# Fitting a nanobody to methylenetetrahydrofolate reductase

How does a binder grip a surface that is partly greasy and partly polar? This site on methylenetetrahydrofolate reductase from Actinomycetota sets helical alanines and leucines beside acidic side chains and exposed backbone. A nanobody has to cover the nonpolar parts while compensating any polar groups it takes away from water.

Target sequence: MNATDNTAAHAHASNVAMAIAMQRVGVEPILQVVCRDKNRIAQQADIMGAALHGVENICCLTGDDVTAGDEPEARRVFDLDGPQLVRLANSLKEGRYLSGRKIDPAPSLVIGAVENPATHPLDYRAQRAAKKILAGARFLQLQICYHPERLEAFVAALHLNGFTDKCAILPTVVAVKGPGPLRFMDSSVPGISVPTETIARVADADDSAEEAYQLVLEQCQHALALPGVRGLHLTDFRKDGSMSRLCTDLGIRPRSDRESRANDFALAN

Starting nanobody: QLQLVESGGGLVQAGGSMRLSCAASRNSNRYIYGWHRQAPGKQRELVAKIALSVTKYADSVKGRFTISRDNTKNTVYLQMNSLKVEDTAVYYCAADSRATDFAYWGQGTQVTVSS

Backbone model:
């Protein structure tokens, strides 16, 4: 479960505090760390502070521009870029602050990052992801992609170049219940496009909720069959108990809380 | 387990063309397929590999060789154009679900390019 760092550039309660609260109730958190809002000193403090409370999973991301948020006059930071933030987290894992000062004992960290398999320029998607993997990312959460050929090309390029042996690739699938969320993502979420045909399939069906389920199941089946994919990141927008049905139809077992780490996204087969 | 059988090798004159085929016993989108070659006295080297529609080539064959895949026939092809004498080797089809180490190999097919 992700502890987000000021999602969509809107102010929220501290993700560090949220991650610690999740840890205390037996939910294994993923602490998100963004480049937008904090410099390298604060980022190191947050990661080390969360690690003191047993938070092990770190996901590094760039973050939306402050102009998209509720405080557009805030001064953005971007002291480090995405690959540099991954390298920072990896340095801590190896027992050193960026300055070289030793940490004993080194924190137990599993470091990840995000990528959009459909983002422009399409020819360079894999190279952008590779920089993060070379910097120490061990999992890569992929944005939901409604263009299967783009997802295929992205994952296959990473796989052919050997990056999927080092890094777990985790495509996102969003469990939608109808055409409304598809239209919203297409028109309002940067980096996501949904083919008109996909929206029409769900909108024109006799039972839109069941057709949306079948679309979600197909997306999961497609992603799990790709070379180098180790699991999925599922987001439940249906909220109707269908996630249990989905796991059964995919032949995958729910993870226990004690098995939940970044490397526990393994496939059923 | 996955079985791979190469065909299509033989003798060809320099500048000519040849297509190798690799029949696979199973269809799976999770496999990387590769063509490797081994010339006498040399180590085996990667020539080309393919996952789904994405390809990668050794520098020595770029622009001359094309790897392709027909999932309906469970077959991987290597189209070799503008052949050179130094392309003479035993060519092996290989596959794996992992990125860099191929677990499954064919028996090889000889390609001989005469001057």
């Amino acid at each position: 479960m992700n502890a987000t760092d000021n999602t969509a550039a809107h102010a929220h309660a501290s993700n560090v505090a949220m991650a610690i609260a999740m840890q205390r109730v037996g939910v294994e958190p993923i602490l998100q760390v963004v480049c937008r809002d904090k410099n390298r000193i604060a980022q190191q403090a947050d990661i080390m502070g969360a690690a003191l409370h047993g938070v092990e999973n770190i996901c590094c991301l760039t973050g939306d521009d402050v102009t998209a948020g509720d405080e557009p006059e805030a001064r953005r930071v971007f002291d480090l870029d995405g690959p540099q933030l991954v390298r920072l987290a990896n340095s801590l894992k190896e027992g050193r602050y960026l300055s070289g000062r030793k940490i004993d004992p080194a924190p137990s960290l599993v470091i990840g990052a995000v990528e959009n398999p459909a983002t422009h320029p399409l020819d360079y998607r894999a190279q952008r992801a590779a920089k993060k993997i070379l910097a120490g990312a061990r999992f890569l959460q992929l944005q939901i992609c409604y263009h299967p050929e783009r997802l295929e090309a992205f994952v296959a390029a990473l796989h052919l170049n050997g990056f999927t042996d080092k890094c777990a690739i985790l495509p996102t699938v969003v469990a939608v219940k109808g055409p409304g969320p598809l239209r919203f993502m297409d028109s309002s979420v940067p980096g996501i496009s949904v083919p008109t045909e996909t929206i029409a399939r769900v909108a024109d069906a006799d039972d839109s909720a069941e057709e949306a389920y079948q679309l979600v199941l197909e997306q999961c089946q497609h992603a799990l069959a790709l070379p180098g994919v180790r699991g999925l990141h599922l987001t439940d927008f249906r909220k109707d108990g269908s996630m249990s049905r989905l796991c059964t139809d995919l032949g995958i077992r729910p993870r226990s809380d004690r098995e939940s780490r970044a490397n526990d996204f393994a496939l059923a087969n | 387990q996955l079985q791979l059988v190469e065909s299509g090798g033989g003798l060809v004159q320099a500048g000519g063309s040849m297509r190798l085929s690799c029949a696979a016993s199973r269809n799976s989108n999770r496999y990387i397929y590769g063509w490797h070659r081994q010339a006498p006295g040399k180590q085996r080297e990667l020539v080309a590999k393919i996952a789904l529609s994405v390809t990668k080539y050794a520098d020595s064959v770029k622009g001359r060789f094309t790897i392709s895949r027909d999932n309906t026939k469970n077959t991987v092809y290597l189209q070799m154009n503008s052949l050179k004498v130094e392309d003479t080797a035993v060519y092996y089809c290989a596959a794996d679900s992992r990125a860099t180490d191929f677990a499954y190999w064919g028996q090889g097919t000889q390609v001989t390019v005469s001057s």

The structures here are computed, so every effect on binding is a prediction, not a measurement. Each step applies one or more swaps to the running best, which at first is the starting nanobody.

## A51T and L52I

What happens when A51T and L52I put beta-branched side chains into CDR2? The pair is predicted to destabilize the complex severely. Beforehand, Ala51 rests against target Leu160, and Leu52 against target Glu152 and Pro227; afterward, the nanobody cannot be placed reliably. Branching near the backbone may crowd this patch, though neither swap is tested alone.

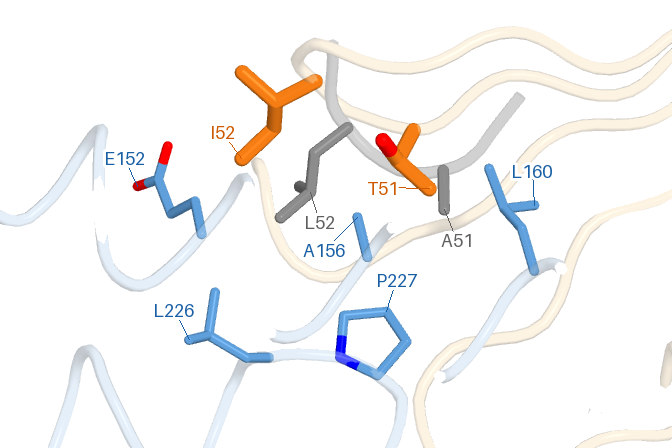
A51T and L52I, with old side chains in gray, new ones in orange, and target residues including Glu152, Leu160 and Pro227 in blue. Throughout, dashed lines are the polar contacts of just the one model drawn; the discussion ignores those that don't recur across predictions.

## N29D

Does a negative charge in CDR1, from N29D, matter? Predicted binding is essentially unchanged, and the starting design stays. Both Asn29 and Asp29 only graze target Ala225 and Pro227, so the charge probably remains in water.

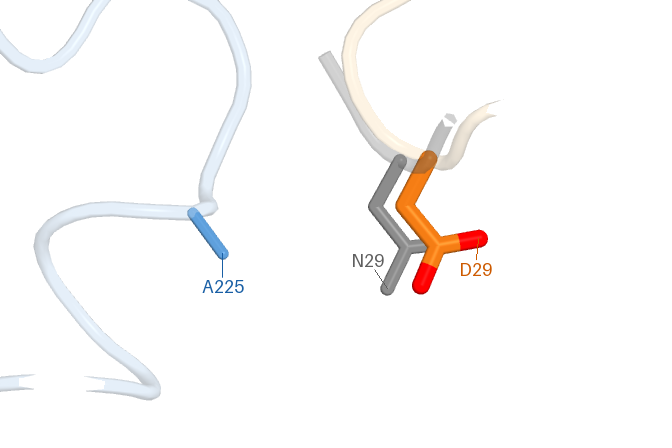
N29D beside target Ala225.

## R30K

How does lysine compare with arginine in R30K? It gives about as good a predicted binder, and is not adopted. Arg30 hydrogen-bonds to the target backbone at Leu224, Leu226 and Val229 and lies against Ala225. Lys30 keeps the Leu224 bond and the Ala225 contact, suggesting that a long, positively charged donor is enough.

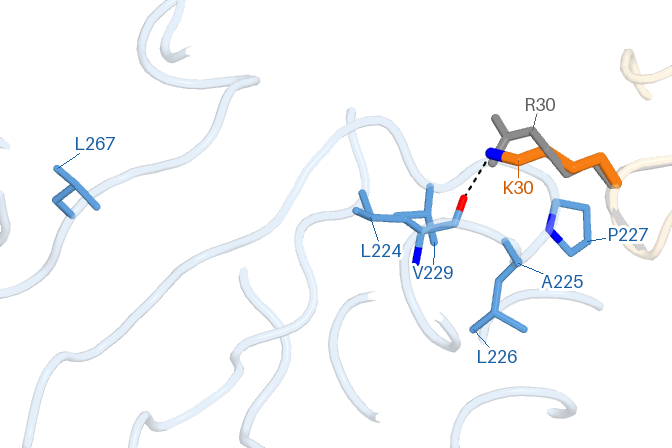
R30K with target Leu224, Ala225, Leu226 and Val229.

## I50L and L52F

What comes of reshaping two hydrophobic residues with I50L and L52F? The result is a far poorer predicted binder. Ile50 originally just brushes target Leu160, while Leu52 sits against target Glu152 and Pro227. The variant has no dependable binding position. The ring may be too bulky, but the swap at 50 could also be responsible.

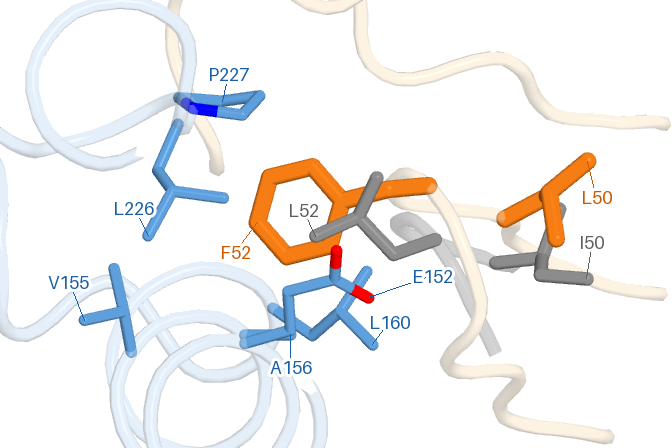
I50L and L52F near target Glu152, Leu160 and Pro227.

## V54E

How does the site respond to an acid, with V54E? The swap is predicted to destabilize the complex. Val54 covers target Ala153, Ala156, Ala157 and Leu160, and with glutamate the docking becomes uncertain. Those nonpolar side chains presumably offer nothing to repay stripping water from a carboxylate.

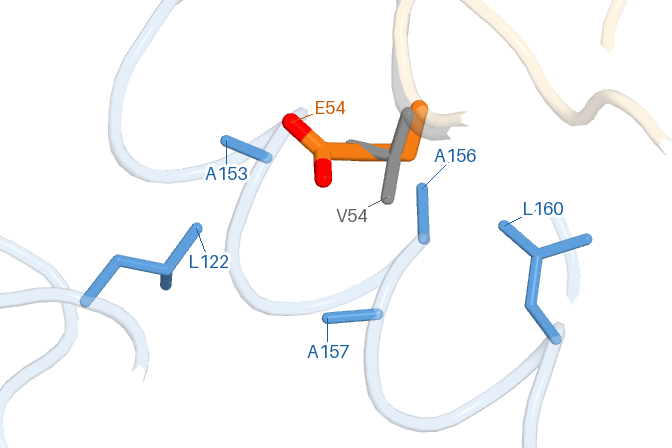
V54E facing target Ala153, Ala156, Ala157 and Leu160.

## T100N

What does T100N, trading a hydroxyl for an amide, do in CDR3? The complex's predicted stability stays about level, so threonine remains. Thr100 hydrogen-bonds to target Asp165, whereas Asn100 only skims that residue and Gly162. This bond seems to contribute little here.

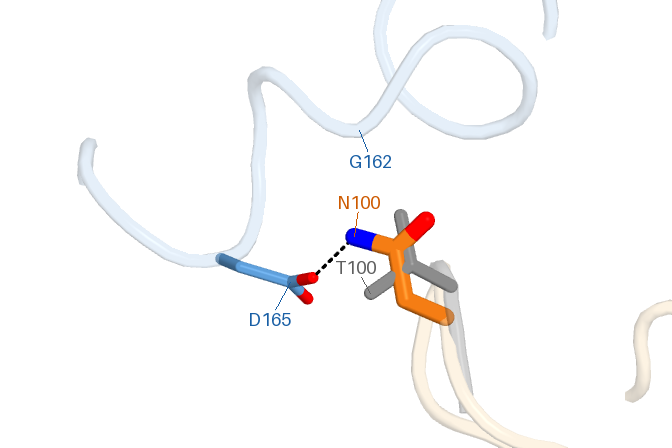
T100N beside target Gly162 and Asp165.

## R30Y and R98N

What if R30Y and R98N replace two arginines at once? Together they are predicted to destabilize the complex greatly, and no trustworthy arrangement emerges. Arg30 starts out bonded to the target backbone, while Arg98 hardly reaches target His159 and Asp165. That makes position 30 the likelier cause, although this step cannot separate them.

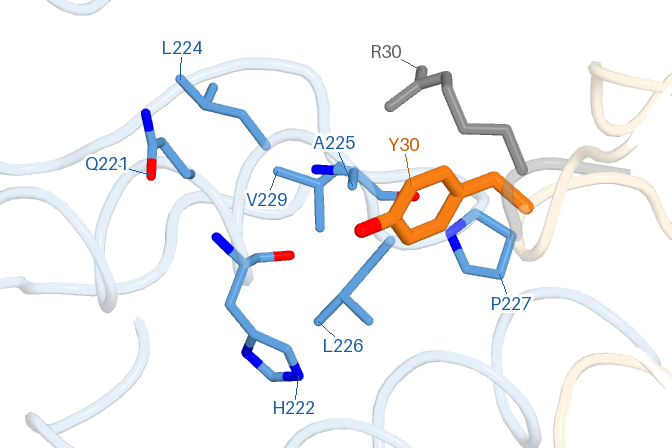
R30Y laid onto the earlier design's pose, near target Leu224, Leu226 and Val229.

## V54F

How does an aromatic ring fare, with V54F? This variant is a better predicted binder and becomes the running best. Phe54 keeps valine's contacts with target Ala153 and Ala156, gives up Ala157 and Leu160, and reaches Glu152. Elsewhere, the backbone of nanobody Thr100 gains a hydrogen bond to target Asp165. The broad, uncharged ring plausibly covers the helix more effectively.

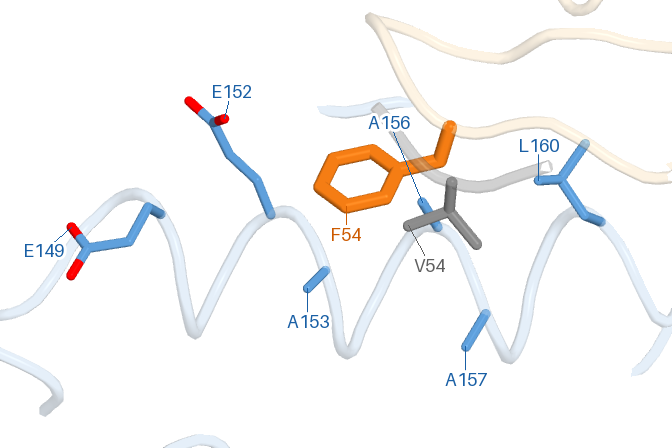
V54F with target Glu152, Ala153, Ala156, Ala157 and Leu160.

## S97T and D101S

What follows from S97T and D101S in CDR3? They are predicted to stabilize the complex, and both join Phe54 in the running best. The backbone of Ser97 hydrogen-bonds to target His159, which Thr97 only brushes in this model. Position 101 has no lasting target contact either way, but nanobody Thr100 now settles against target Gly162. The loop may sit more favorably, though neither swap can take the credit alone.

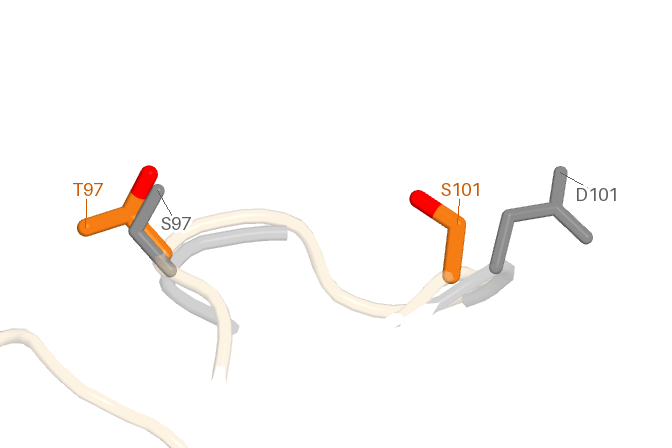
S97T and D101S, with no target residue close enough to be drawn.

## R30M and A51V

Where does the nonpolar pairing of R30M and A51V lead? It yields a much poorer predicted binder. Met30 loses arginine's bonds to the target backbone and finds no steady partner. The nanobody docks differently, with Val51 touching target Ala153, Ala156 and Ala157 as well as alanine's partner, Leu160. Either swap could drive the shift.

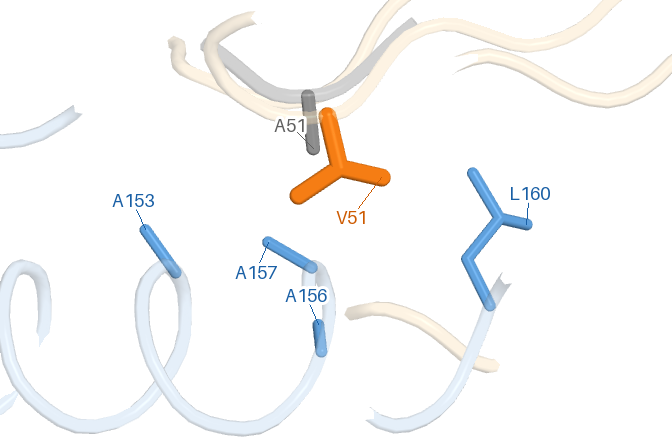
A51V, with the old binder laid onto the new pose, near target Ala153, Ala156, Ala157 and Leu160.

## A51D

What is the effect of A51D by itself? The complex is predicted to be strongly destabilized. Alanine's methyl group meets target Leu160, whereas the aspartate variant finds no convincing fit. Both extra size and charge are probably unwelcome against that leucine.

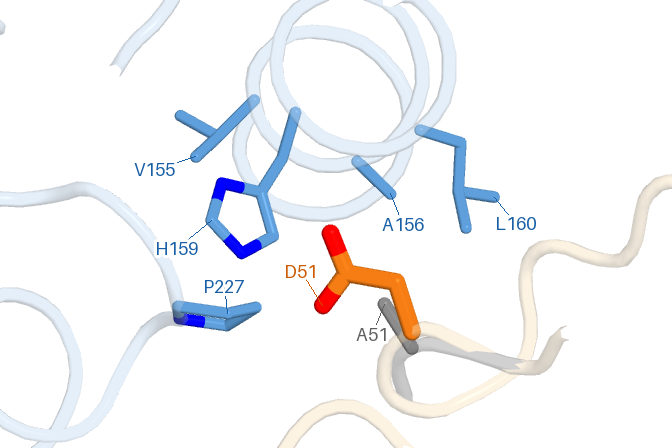
A51D laid onto the earlier design's pose, near target Ala156, His159 and Leu160.

## F54V

Does returning to valine with F54V matter now that CDR3 has changed? It makes a poorer predicted binder, so Phe54 stays. Val54 regains target Ala157 and Leu160 but lets go of Glu152, and nanobody Thr100 loses its contact with target Gly162 and its backbone bond to Asp165. The ring may therefore influence how the whole nanobody sits.

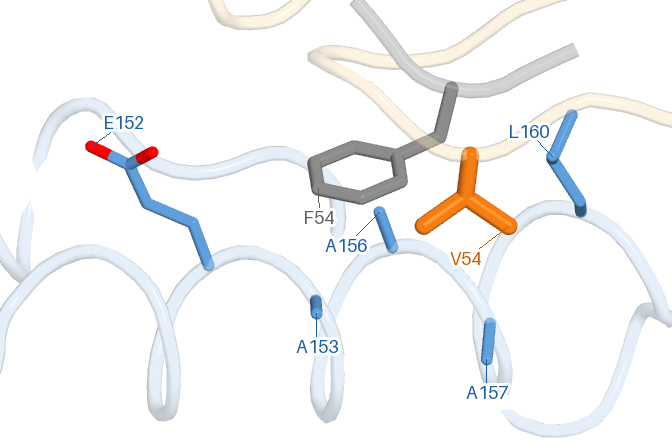
F54V with target Glu152, Ala153, Ala156, Ala157 and Leu160.

## F102W

What does a larger ring do in F102W? The swap is predicted to stabilize the complex and is carried into the running best. Neither Phe102 nor Trp102 touches the target consistently, so the contacts do not explain the gain. Tryptophan might support the shape of CDR3.

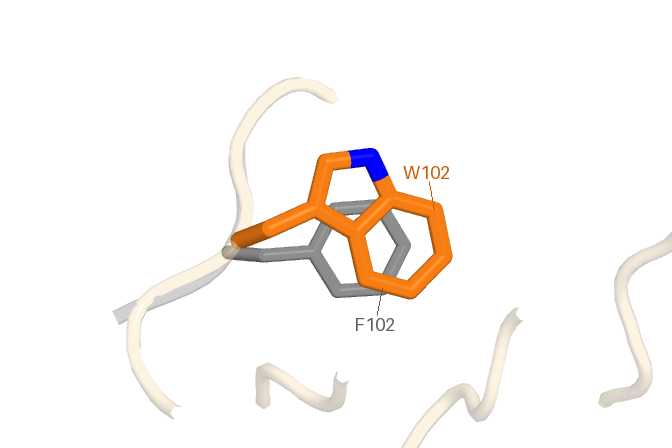
F102W, with no target residue near enough to be drawn.

## R30L

How does leucine do in arginine's place, with R30L? The variant is a far poorer predicted binder, with no reliable placement. Leucine's side chain cannot donate the hydrogen bonds that Arg30 makes to the target backbone. Given that lysine is tolerated, this lone swap points to a need for reach and a positive, hydrogen-bonding tip.

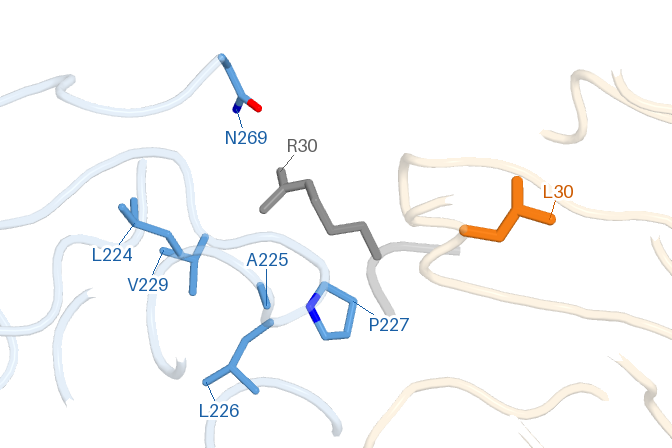
R30L laid onto the earlier design's pose, near target Leu224, Leu226 and Val229.

## A51S

What difference does one hydroxyl make in A51S? It is predicted to destabilize the complex sharply. Ala51 nestles against target Leu160, but with serine the binding geometry is unresolved. The space may be too snug and nonpolar for even a small polar addition.

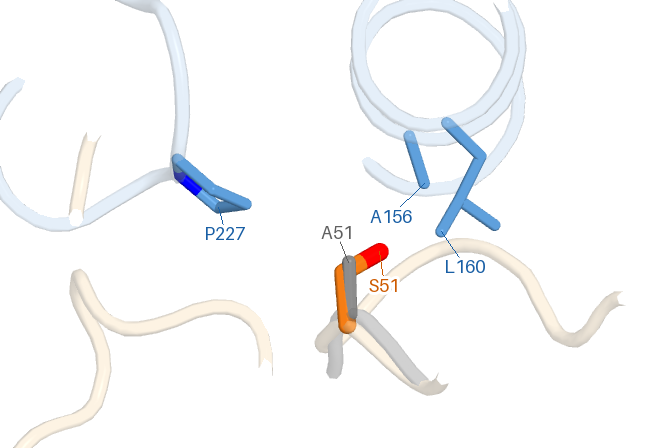
A51S laid onto the earlier design's pose, near target Ala156, Leu160 and Pro227.

## N29Y

What happens when N29Y brings a ring to the interface's edge? The nanobody becomes a poorer predicted binder, and Asn29 stays. Tyrosine, like asparagine, makes only glancing contact with target Ala225 and Pro227, which leaves the loss unexplained.

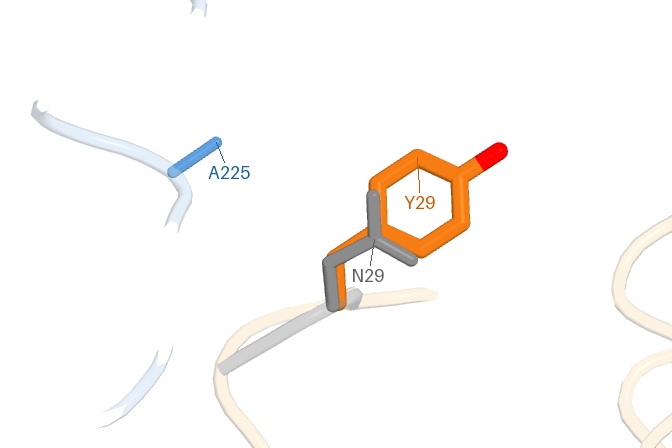
N29Y beside target Ala225.

## A51I

How does more hydrophobic bulk play out in A51I? The swap is predicted to destabilize the complex greatly and is dropped. Ile51 keeps alanine's contact with target Leu160 and adds Ala156, His159 and Pro227. However, nanobody Ile32 loses target Leu160, and Thr97 loses a backbone bond to target His159 that is present in the running best. The larger side chain appears to wedge its neighbors away.

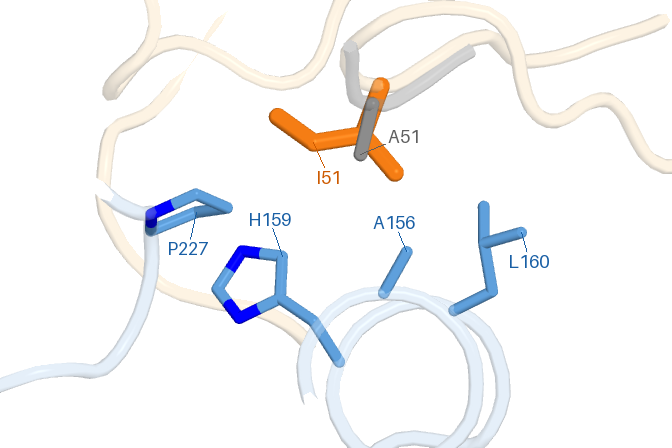
A51I among target Ala156, His159, Leu160 and Pro227.

## What this target asks of a binder

The best design overall carries V54F, S97T, D101S and F102W. It is a far better predicted binder than the start, with a confidently modeled interface.

Final nanobody: QLQLVESGGGLVQAGGSMRLSCAASRNSNRYIYGWHRQAPGKQRELVAKIALSFTKYADSVKGRFTISRDNTKNTVYLQMNSLKVEDTAVYYCAADTRATSWAYWGQGTQVTVSS

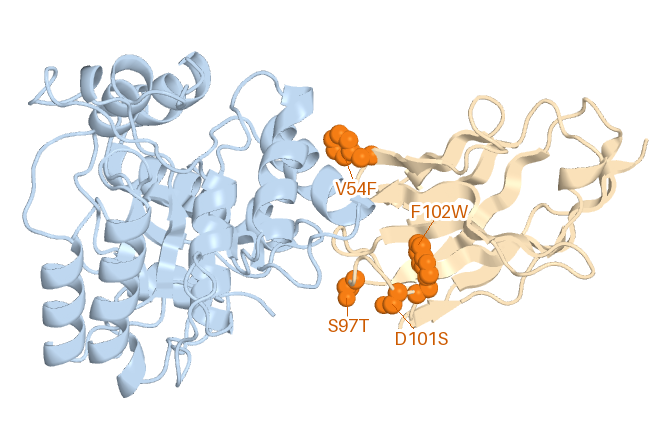
The whole final complex, with the target in pale blue, the nanobody in pale orange, and side chains that differ from the start as orange spheres.

The predictions favor a close-fitting core around target Leu160, formed by nanobody Ile32, Lys49 and Ala51. Alanine is the preferred residue at 51, where acidic, polar and bulky replacements all fare badly. Nearby, position 54 favors phenylalanine over valine, and valine over glutamate. Leu52 lies against target Glu152 and Pro227, though its replacements are tested only in pairs.

Around that core, the models favor hydrogen bonds. Position 30 needs a long, positive donor, arginine or lysine, for the target backbone near Leu224. Nanobody Lys56 bonds to target Asn161, while Thr97, Ala99 and Thr100 engage target His159, Gly162 and Asp165, with much of the bonding coming from their own backbone. Trp102 and the Thr97–Ser101 pair are favored too, perhaps through loop shape.

The predictions argue against a nonpolar residue at 30, tyrosine at 29, an acid facing the target's alanine-rich helix, and anything larger than alanine at 51.